# Designing an antibody Fv against a blue copper protein

The target is a blue (type 1) copper domain-containing protein from Hyphomicrobiales, possibly just one domain of it.

Target sequence: MALAGGAITGLALADVVQSVSQKGREFQPGEITIKRGQSIAIVNDDADLLHHAYLRTTAFSFDSGDQKPGARFEVAFTEAGTFTVRCAIHPKMKLVVTVQ

Starting heavy (HC) and light (LC) chains, each numbered sequentially: VH: QVQLLESGGKLVKPGGSLRLSCAASGFTISDYYMIWIRQAPGKGLEWISYIDPEDGAEIYADSLMGRFTISRDNAKNSLYLQMNSLRTEDTAVYYCARIDENTVVPSDVYLYIDHWGQGTLVTVSS VL: DIVMTQSPLSLPVTPGEPASISCRSSQSLLGNPIDSDLEWYLQKPGQSPQLLIYLASKRFSGVPDRFSGSGSGTDFTLKISRVEAEDAGVYYCMQFLELPLTFGGGTKVEIK

Computed backbone of the complex, before any changes:
């Protein structure tokens, strides 16, 4: 129950099975394997940098928007395959997600 | 051998539109970042946009956003730049170029522009 | 945007003599603790640019060893130990750390 008359929720959330840190202008770890339907959390651990995780494919897409220091972005992978998540600010940042 | 050949540059009036093409040979265009860079006569180099491999995400210089559109036709192995609302300051030689990505592991990525086309001249004048 | 400033704007050089070109960035170009995301390009007269140096100091394939890059963070130098006639042209630095990609204003090397 939310405090002070806040929202009521009974929503079942997808399990976050992996946390990936954005630190030193890298995704850490840089490659992961998860199962279809599982979620990851992408966390900006760079104290002084914005990041911007995105994936754009025909089958599946997401865009975190600007991630301020400390920001947490959760995303479920609903399609099997191999996906490359990049940063729209830092071209060398690359996370490979294999979805089984 | 890798080759990039730009075409479509010509004289256009301010406010006009023009589409540039870049035919690639010797490699598969969707495997690489592809990039447009321009050079005004007697001036330096200015990045316009790029399109990433496989995903086709398009990123633009802020000053050109909304007027220029990068695109790719994988079947024709070609890159395009659609330019709208042209201004005299858009007069330049337009280069297409290839960014090579060498990934040792995802945390160790090298990017550099390894091939440039010969350029195509766009003149925007009354 | 990261501003790249080159000096000198023009550099006349006698063949066989060394040349030195400076590039300064408005922000550190360290992409990791070791590597600076700084590249050097040469545009010979009437030609498109060609890559010389990447990661501030690494020579691209086929580039003669008379070219060397140095520097880290915000201050970078391209040196030509013994200039040859074919080295004439405009030299540009470029940062590849973050978008938008930005170039220095260029240094024109002229052979006397």
């Amino acid at each position: 129950m939310a405090l002070a008359g806040g929202a009521i929720t009974g929503l079942a959330l997808a399990d976050v099975v992996q946390s990936v840190s954005q630190k030193g202008r890298e995704f850490q770890p840089g490659e992961i394997t998860i199962k279809r339907g599982q979620s990851i959390a992408i966390v900006n651990d760079d104290a002084d940098l914005l990041h911007h995780a995105y994936l754009r494919t025909t089958a599946f897409s997401f865009d975190s928007g600007d991630q301020k220091p400390g920001a947490r972005f959760e995303v479920a992978f609903t399609e099997a395959g191999t996906f490359t998540v990049r940063c729209a600010i830092h071209p060398k940042m690359k996370l490979v997600v294999t979805v089984q | 051998q890798v080759q990039l050949l730009e075409s479509g540059g010509k004289l256009v009036k301010p406010g006009g539109s023009l589409r540039l093409s870049c035919a690639a040979s010797g490699f598969t265009i969707s495997d690489y970042y592809m990039i447009w860079i321009r050079q005004a006569p007697g001036k330096g180099l200015e990045w316009i946009s790029y399109i990433d491999p496989e995903d086709g995400a398009e990123i633009y210089a802020d000053s050109l956003m909304g007027r220029f559109t990068i695109s790719r036709d994988n079947a024709k192995n070609s890159l395009y730049l659609q330019m709208n609302s042209l201004r005299t300051e858009d007069t330049a030689v337009y280069y297409c170029a290839r960014i090579d990505e060498n990934t040792v592991v995802p945390s160790d990525v090298y990017l550099y522009i390894d091939h440039w086309g010969q350029g195509t001249l766009v003149t925007v004048s009354s | 945007d990261i501003v790249m400033t080159q000096s000198p704007l023009s550099l006349p050089v006698t063949p066989g003599e060394p040349a030195s070109i400076s590039c300064r960035s408005s922000q550190s170009l360290l992409g990791n603790p070791i590597d600076s995301d700084l590249e050097w390009y040469l545009q010979k007269p009437g030609q498109s640019p060609q890559l010389l140096i990447y990661l501030a100091s690494k020579r691209f394939s086929g580039v003669p060893d008379r070219f060397s890059g140095s520097g880290s963070g915000t201050d970078f130098t391209l040196k030509i130990s013994r200039v040859e006639a074919e080295d004439a042209g405009v030299y540009y630095c470029m940062q590849f750390l973050e978008l938008p990609l930005t170039f220095g204003g260029g240094t024109k090397v002229e052979i006397k």

Every structure, gain, loss and tie here is a computational estimate, not a measurement.

## Trial 1: HC E58D and LC G31A

Problem: Do HC E58D and LC G31A together weaken the interaction with the target?

Solution: No, the predicted interaction is essentially unaffected. In CDR-H2, HC E58 only grazes target R56, while the shorter aspartate forms a salt bridge with it. In CDR-L1, LC G31 brushes target G24 and R25, and alanine brushes only G24. HC I59 also gains packing against target A88. The new contacts bring no net benefit, so the starting design stays.

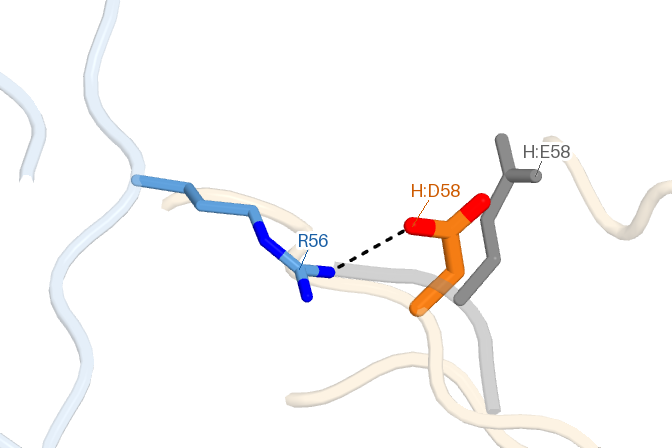
HC E58D beside target R56, with the old side chain in gray, the new one in orange and the target in blue. In every panel, a dashed line is a polar contact in that particular model; the text follows the consensus of the predictions, so the two can differ.

## Trial 2: LC L99N

Problem: Does LC L99N favour or disfavour binding?

Solution: It favours binding in the prediction. In CDR-L3, the leucine rests on target P91 and makes a backbone-to-backbone hydrogen bond with I89. Asparagine keeps both and adds a hydrogen bond to the backbone of target A88, so a small amide probably suits this loop's exposed polar atoms. HC Y33 and HC I59 also gain packing on target R86 and A88, respectively. This becomes the best design so far.

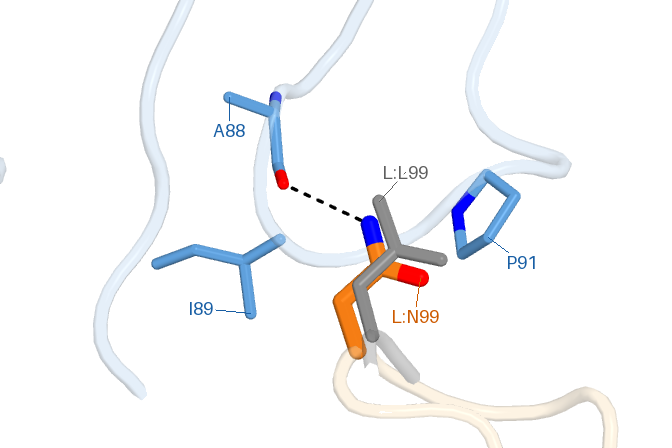
LC L99N with target A88, I89 and P91.

## Trial 3: HC S107L

Problem: What is the expected effect of HC S107L?

Solution: It is expected to diminish binding, and we keep serine. Both side chains at this CDR-H3 position barely reach target E26, so the contacts don't explain the loss. A greasy leucine may be poorly placed near a carboxylate.

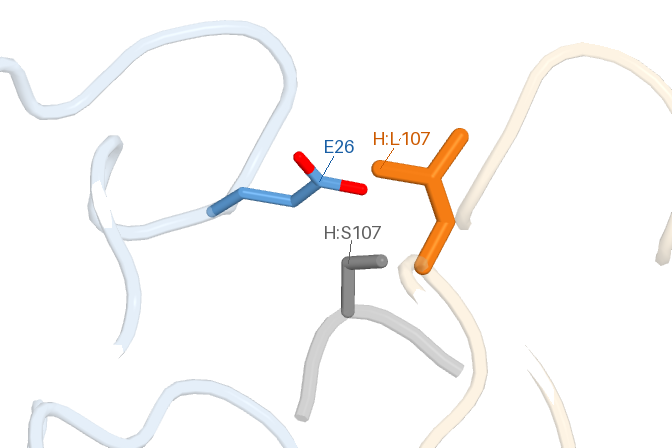
HC S107L near target E26, with the old binder laid onto the new pose.

## Trial 4: HC E101I

Problem: Does HC E101I weaken the interaction?

Solution: Yes, the predicted interaction is far weaker. The CDR-H3 glutamate forms salt bridges with target R86 and K94. With isoleucine, the complex cannot be modelled reliably, so its contacts are uncertain. Losing the negative charge that pairs with these basic residues is the likely cause, and glutamate stays.

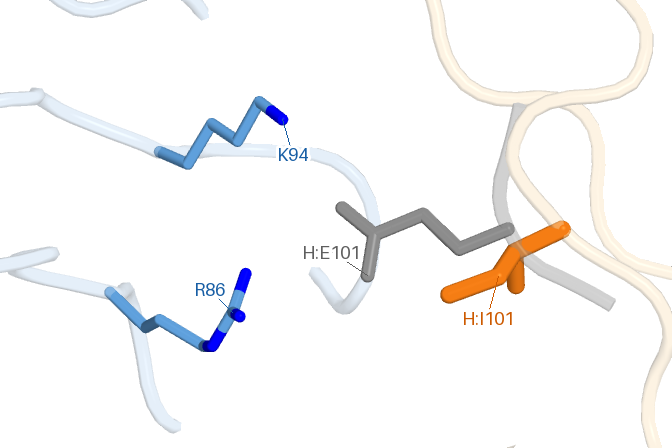
HC E101I with target R86 and K94.

## Trial 5: HC Y33F

Problem: Is HC Y33F favourable or unfavourable for binding?

Solution: It is predicted to be favourable. In CDR-H1, tyrosine both lies against target R86 and hydrogen-bonds to it. Phenylalanine gives up the bond and keeps the packing. The ring seems to be the useful part, and the hydroxyl may not repay the cost of shedding its water. The mutation joins the best design so far.

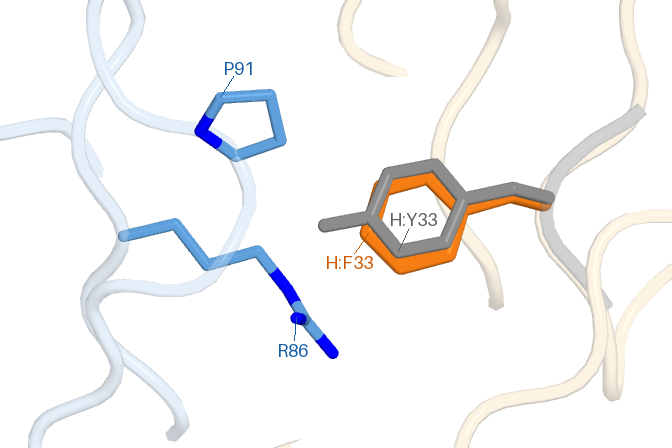
HC Y33F with target R86 and P91.

## Trial 6: LC F96R

Problem: What should we expect from LC F96R?

Solution: Expect much weaker binding. The CDR-L3 phenylalanine sits against target P91, which arginine hardly touches. Arginine also brings a positive charge toward a loop that carries target K92, a plausible source of the penalty. We discard it.

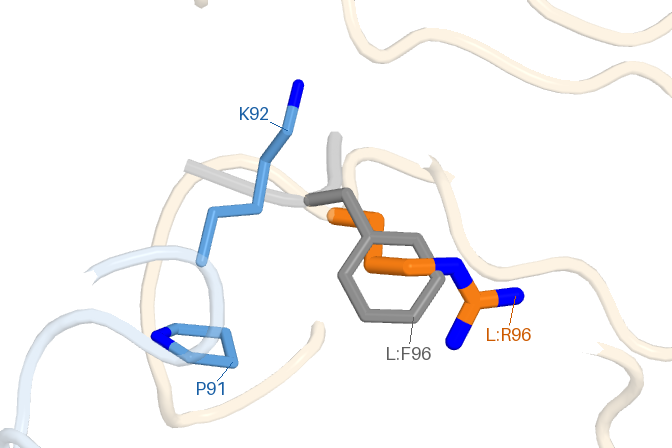
LC F96R with target P91 and K92.

## Trial 7: LC D37S

Problem: Does LC D37S loosen the binder's hold?

Solution: No, modelled binding is about the same. The CDR-L1 aspartate packs against target K92 and forms a salt bridge with it. Serine makes a hydrogen bond instead, while LC N99 gains packing on target I89. The charge looks dispensable, but without an improvement, aspartate stays.

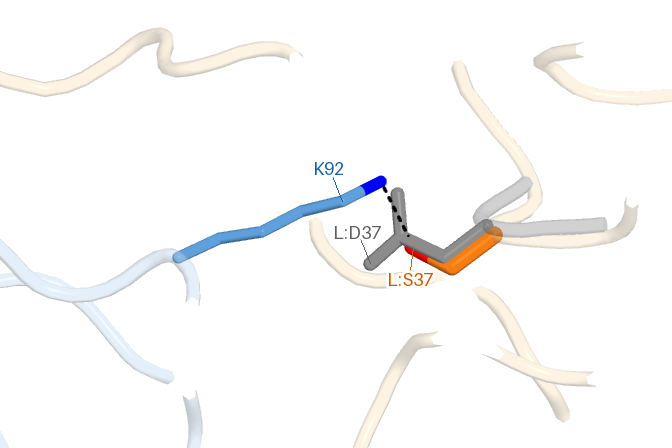
LC D37S with target K92.

## Trial 8: HC Y110G

Problem: Does HC Y110G help or hurt binding?

Solution: It hurts predicted binding. Tyrosine and glycine alike only skim target K92, but neighbouring CDR-H3 contacts suffer. HC T103 loses its hydrogen bond to target K94, and HC P106 lifts off target G30 and E31. The tyrosine probably supports the loop's shape, which flexible glycine would relax. We keep the tyrosine.

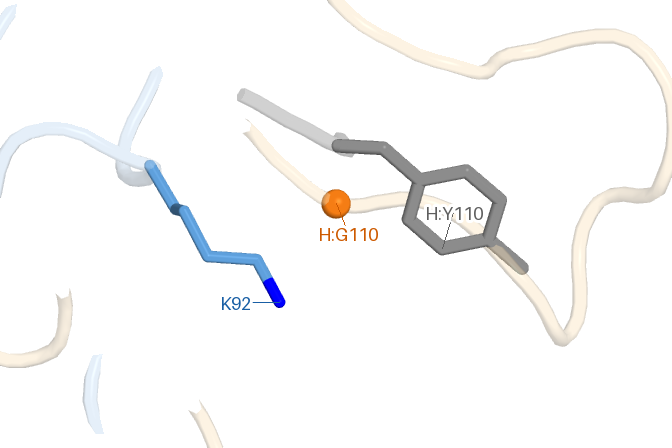
HC Y110G near target K92.

## Trial 9: LC E98V

Problem: How is LC E98V expected to affect binding?

Solution: It is expected to reduce binding. The CDR-L3 glutamate lightly touches target I89, H90 and P91, whereas valine packs against H90. HC E54 also gains packing on target T84, and HC D55 a hydrogen bond to the backbone of target R56. These gains don't explain the decline, though an acid may simply suit this rather basic surface better. Glutamate stays.

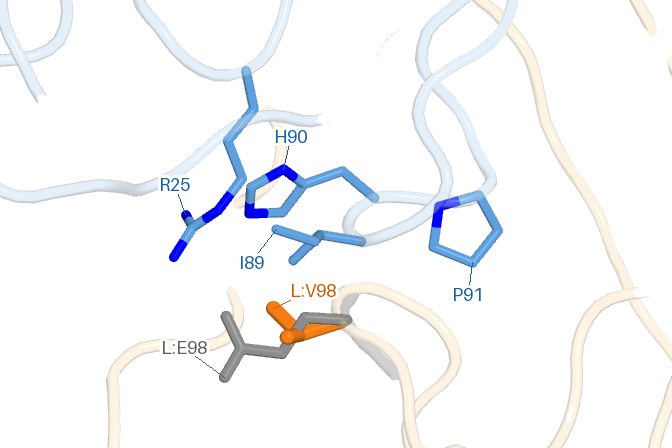
LC E98V with target R25, I89, H90 and P91.

## Trial 10: HC P53W and LC F96I

Problem: Do HC P53W and LC F96I together weaken the interaction?

Solution: No, the predicted interaction tightens. At HC 53 in CDR-H2, both proline and tryptophan only graze target R86. LC I96 has less contact with target P91 than phenylalanine does, while LC N99 gains packing on target I89.

The contacts offer no clear explanation, and neither mutation can take the credit alone. Still, isoleucine and arginine both give up the P91 packing, which hints that arginine's problem is its charge or shape. Both mutations enter the best design so far.

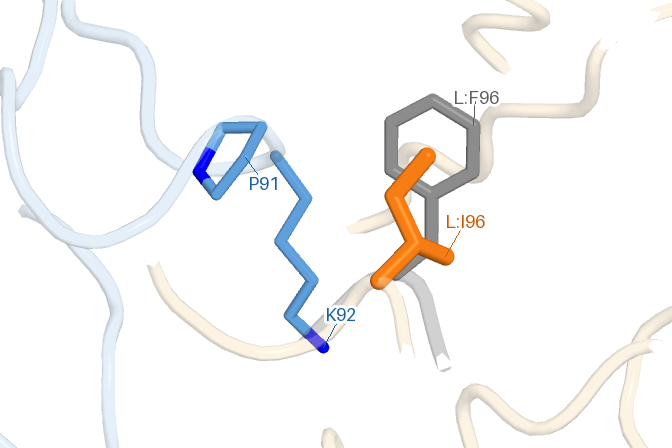
LC F96I with target P91 and K92.

## Trial 11: HC D55S

Problem: Does HC D55S favour or disfavour binding?

Solution: It favours binding, as modelled. In CDR-H2, aspartate and serine both rest against target R56, so the contacts leave the gain unexplained. The aspartate makes no salt bridge here, and a neutral serine may ease the crowding of negative charge from HC D52, E54 and E58. We carry serine forward in the best design so far.

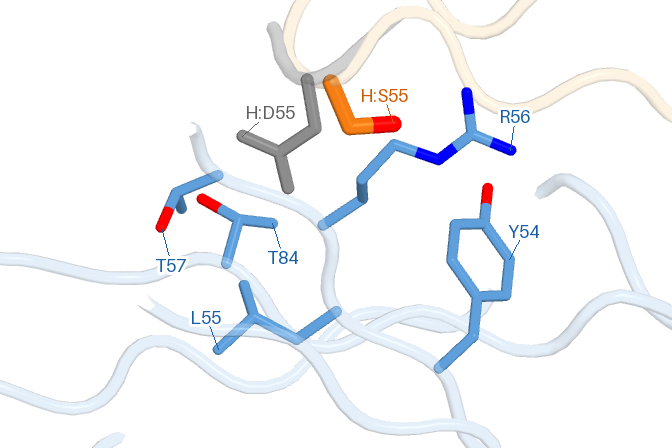
HC D55S with target Y54, L55, R56, T57 and T84.

## Trial 12: HC S107N

Problem: What is the expected effect of HC S107N?

Solution: Little or no effect is expected. Where serine barely reaches target E26, asparagine packs against it and hydrogen-bonds to the backbone of target F27. However, HC P106 loses its packing on target G30, which may offset the gain. Polar residues seem to suit this spot better than leucine, and serine stays.

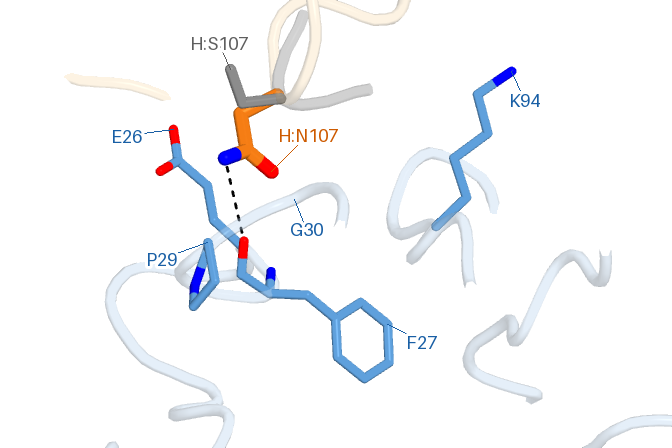
HC S107N with target E26, F27, P29, G30 and K94.

## Trial 13: LC G31S

Problem: Does LC G31S weaken the interaction?

Solution: No, it is essentially unchanged in the prediction. By now, the backbone of LC G31 hydrogen-bonds to target K92. Serine also bonds to that lysine and packs against it, while HC E54 gains packing on target T84. This looks like an even trade, so glycine stays.

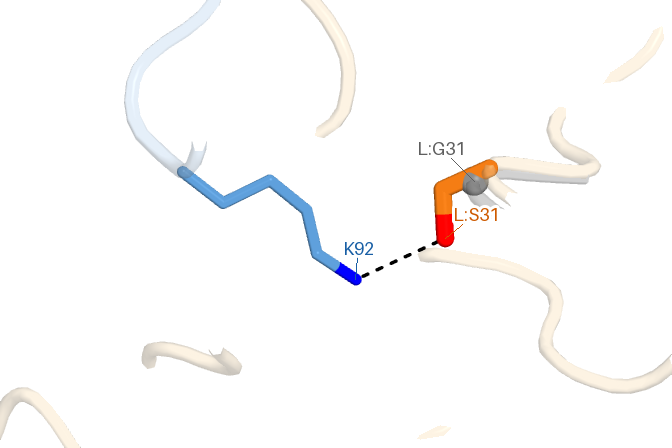
LC G31S with target K92.

## Trial 14: LC D37G

Problem: Does LC D37G help or hurt binding?

Solution: It does neither in the model. The salt bridge to target K92 disappears, glycine makes no lasting target contact, and HC T103 loses packing on target K94. In possible compensation, LC Q27 hydrogen-bonds to target R25, and LC N32 bonds to and packs against target E26. The salt bridge again looks optional, though we keep aspartate.

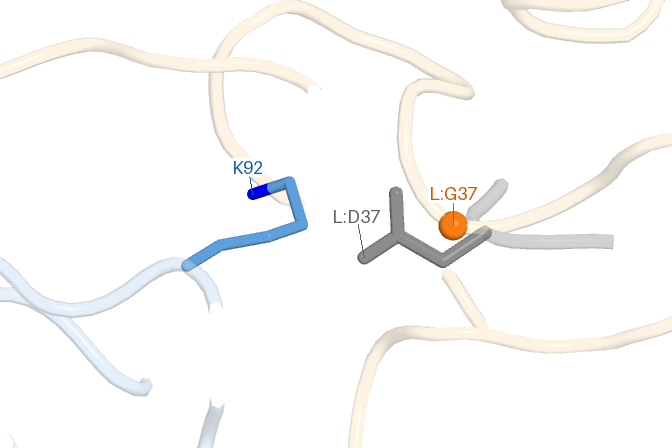
LC D37G near target K92.

## Trial 15: LC N32R

Problem: What should we expect from LC N32R?

Solution: Expect about the same binding. In CDR-L1, asparagine just brushes target K92, and arginine brushes both K92 and E26 without forming a salt bridge. The position is probably too peripheral for the charge to matter. Asparagine stays.

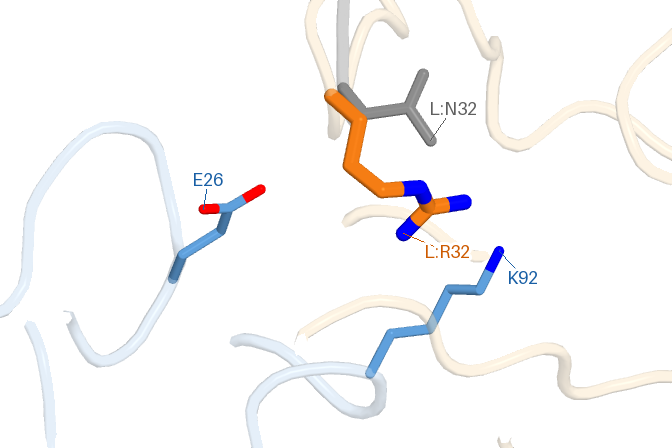
LC N32R near target E26 and K92.

## Trial 16: LC G31E

Problem: Does LC G31E weaken the interaction?

Solution: No, predicted binding holds about level. Glutamate replaces glycine's backbone hydrogen bond to target K92 with a salt bridge. HC P106 gains packing on target K94, and HC S107 on target E26. An exposed ion pair may add little over the bond it replaces, and we keep glycine.

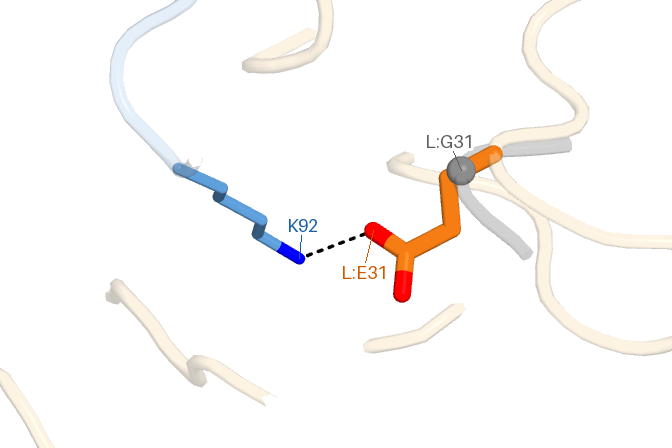
LC G31E with target K92.

## What this target wants from a binder

The overall best design comes from trial 11 and carries HC Y33F, P53W and D55S with LC F96I and L99N. It is predicted to bind far better than the start, with a confidently modelled interface.

Final sequences: VH: QVQLLESGGKLVKPGGSLRLSCAASGFTISDYFMIWIRQAPGKGLEWISYIDWESGAEIYADSLMGRFTISRDNAKNSLYLQMNSLRTEDTAVYYCARIDENTVVPSDVYLYIDHWGQGTLVTVSS VL: DIVMTQSPLSLPVTPGEPASISCRSSQSLLGNPIDSDLEWYLQKPGQSPQLLIYLASKRFSGVPDRFSGSGSGTDFTLKISRVEAEDAGVYYCMQILENPLTFGGGTKVEIK

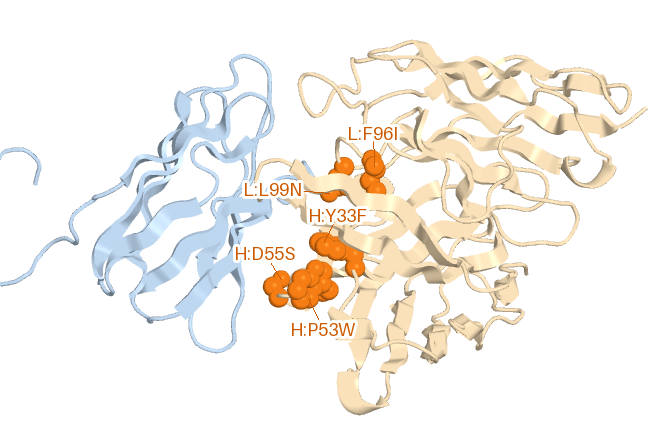
The final complex, with the target in pale blue, the binder in pale orange and the mutated side chains as orange spheres.

The predictions favour acidic partners for target R86 and K94. HC E101 bridges both, and HC D52 and E54 also pair with R86. Beside them, HC 33 does better with phenylalanine than tyrosine. Near target R56, a small neutral serine is preferred to aspartate at HC 55.

Along the target loop from A88 to K92, the models favour backbone hydrogen bonding from asparagine at LC 99, surrounded by packing from HC Y50, I59, V109 and L111. LC 96 accommodates a hydrophobic residue, either phenylalanine or, alongside HC W53, isoleucine. HC Y110 appears to hold CDR-H3 so that HC T103 and P106 reach the target.

The predictions argue against removing the charge at HC 101, and against arginine at LC 96, glycine at HC 110, leucine at HC 107 and valine at LC 98. LC 31, 32 and 37 tolerate the changes tried, but reworking their contacts with target K92 brings no predicted gain.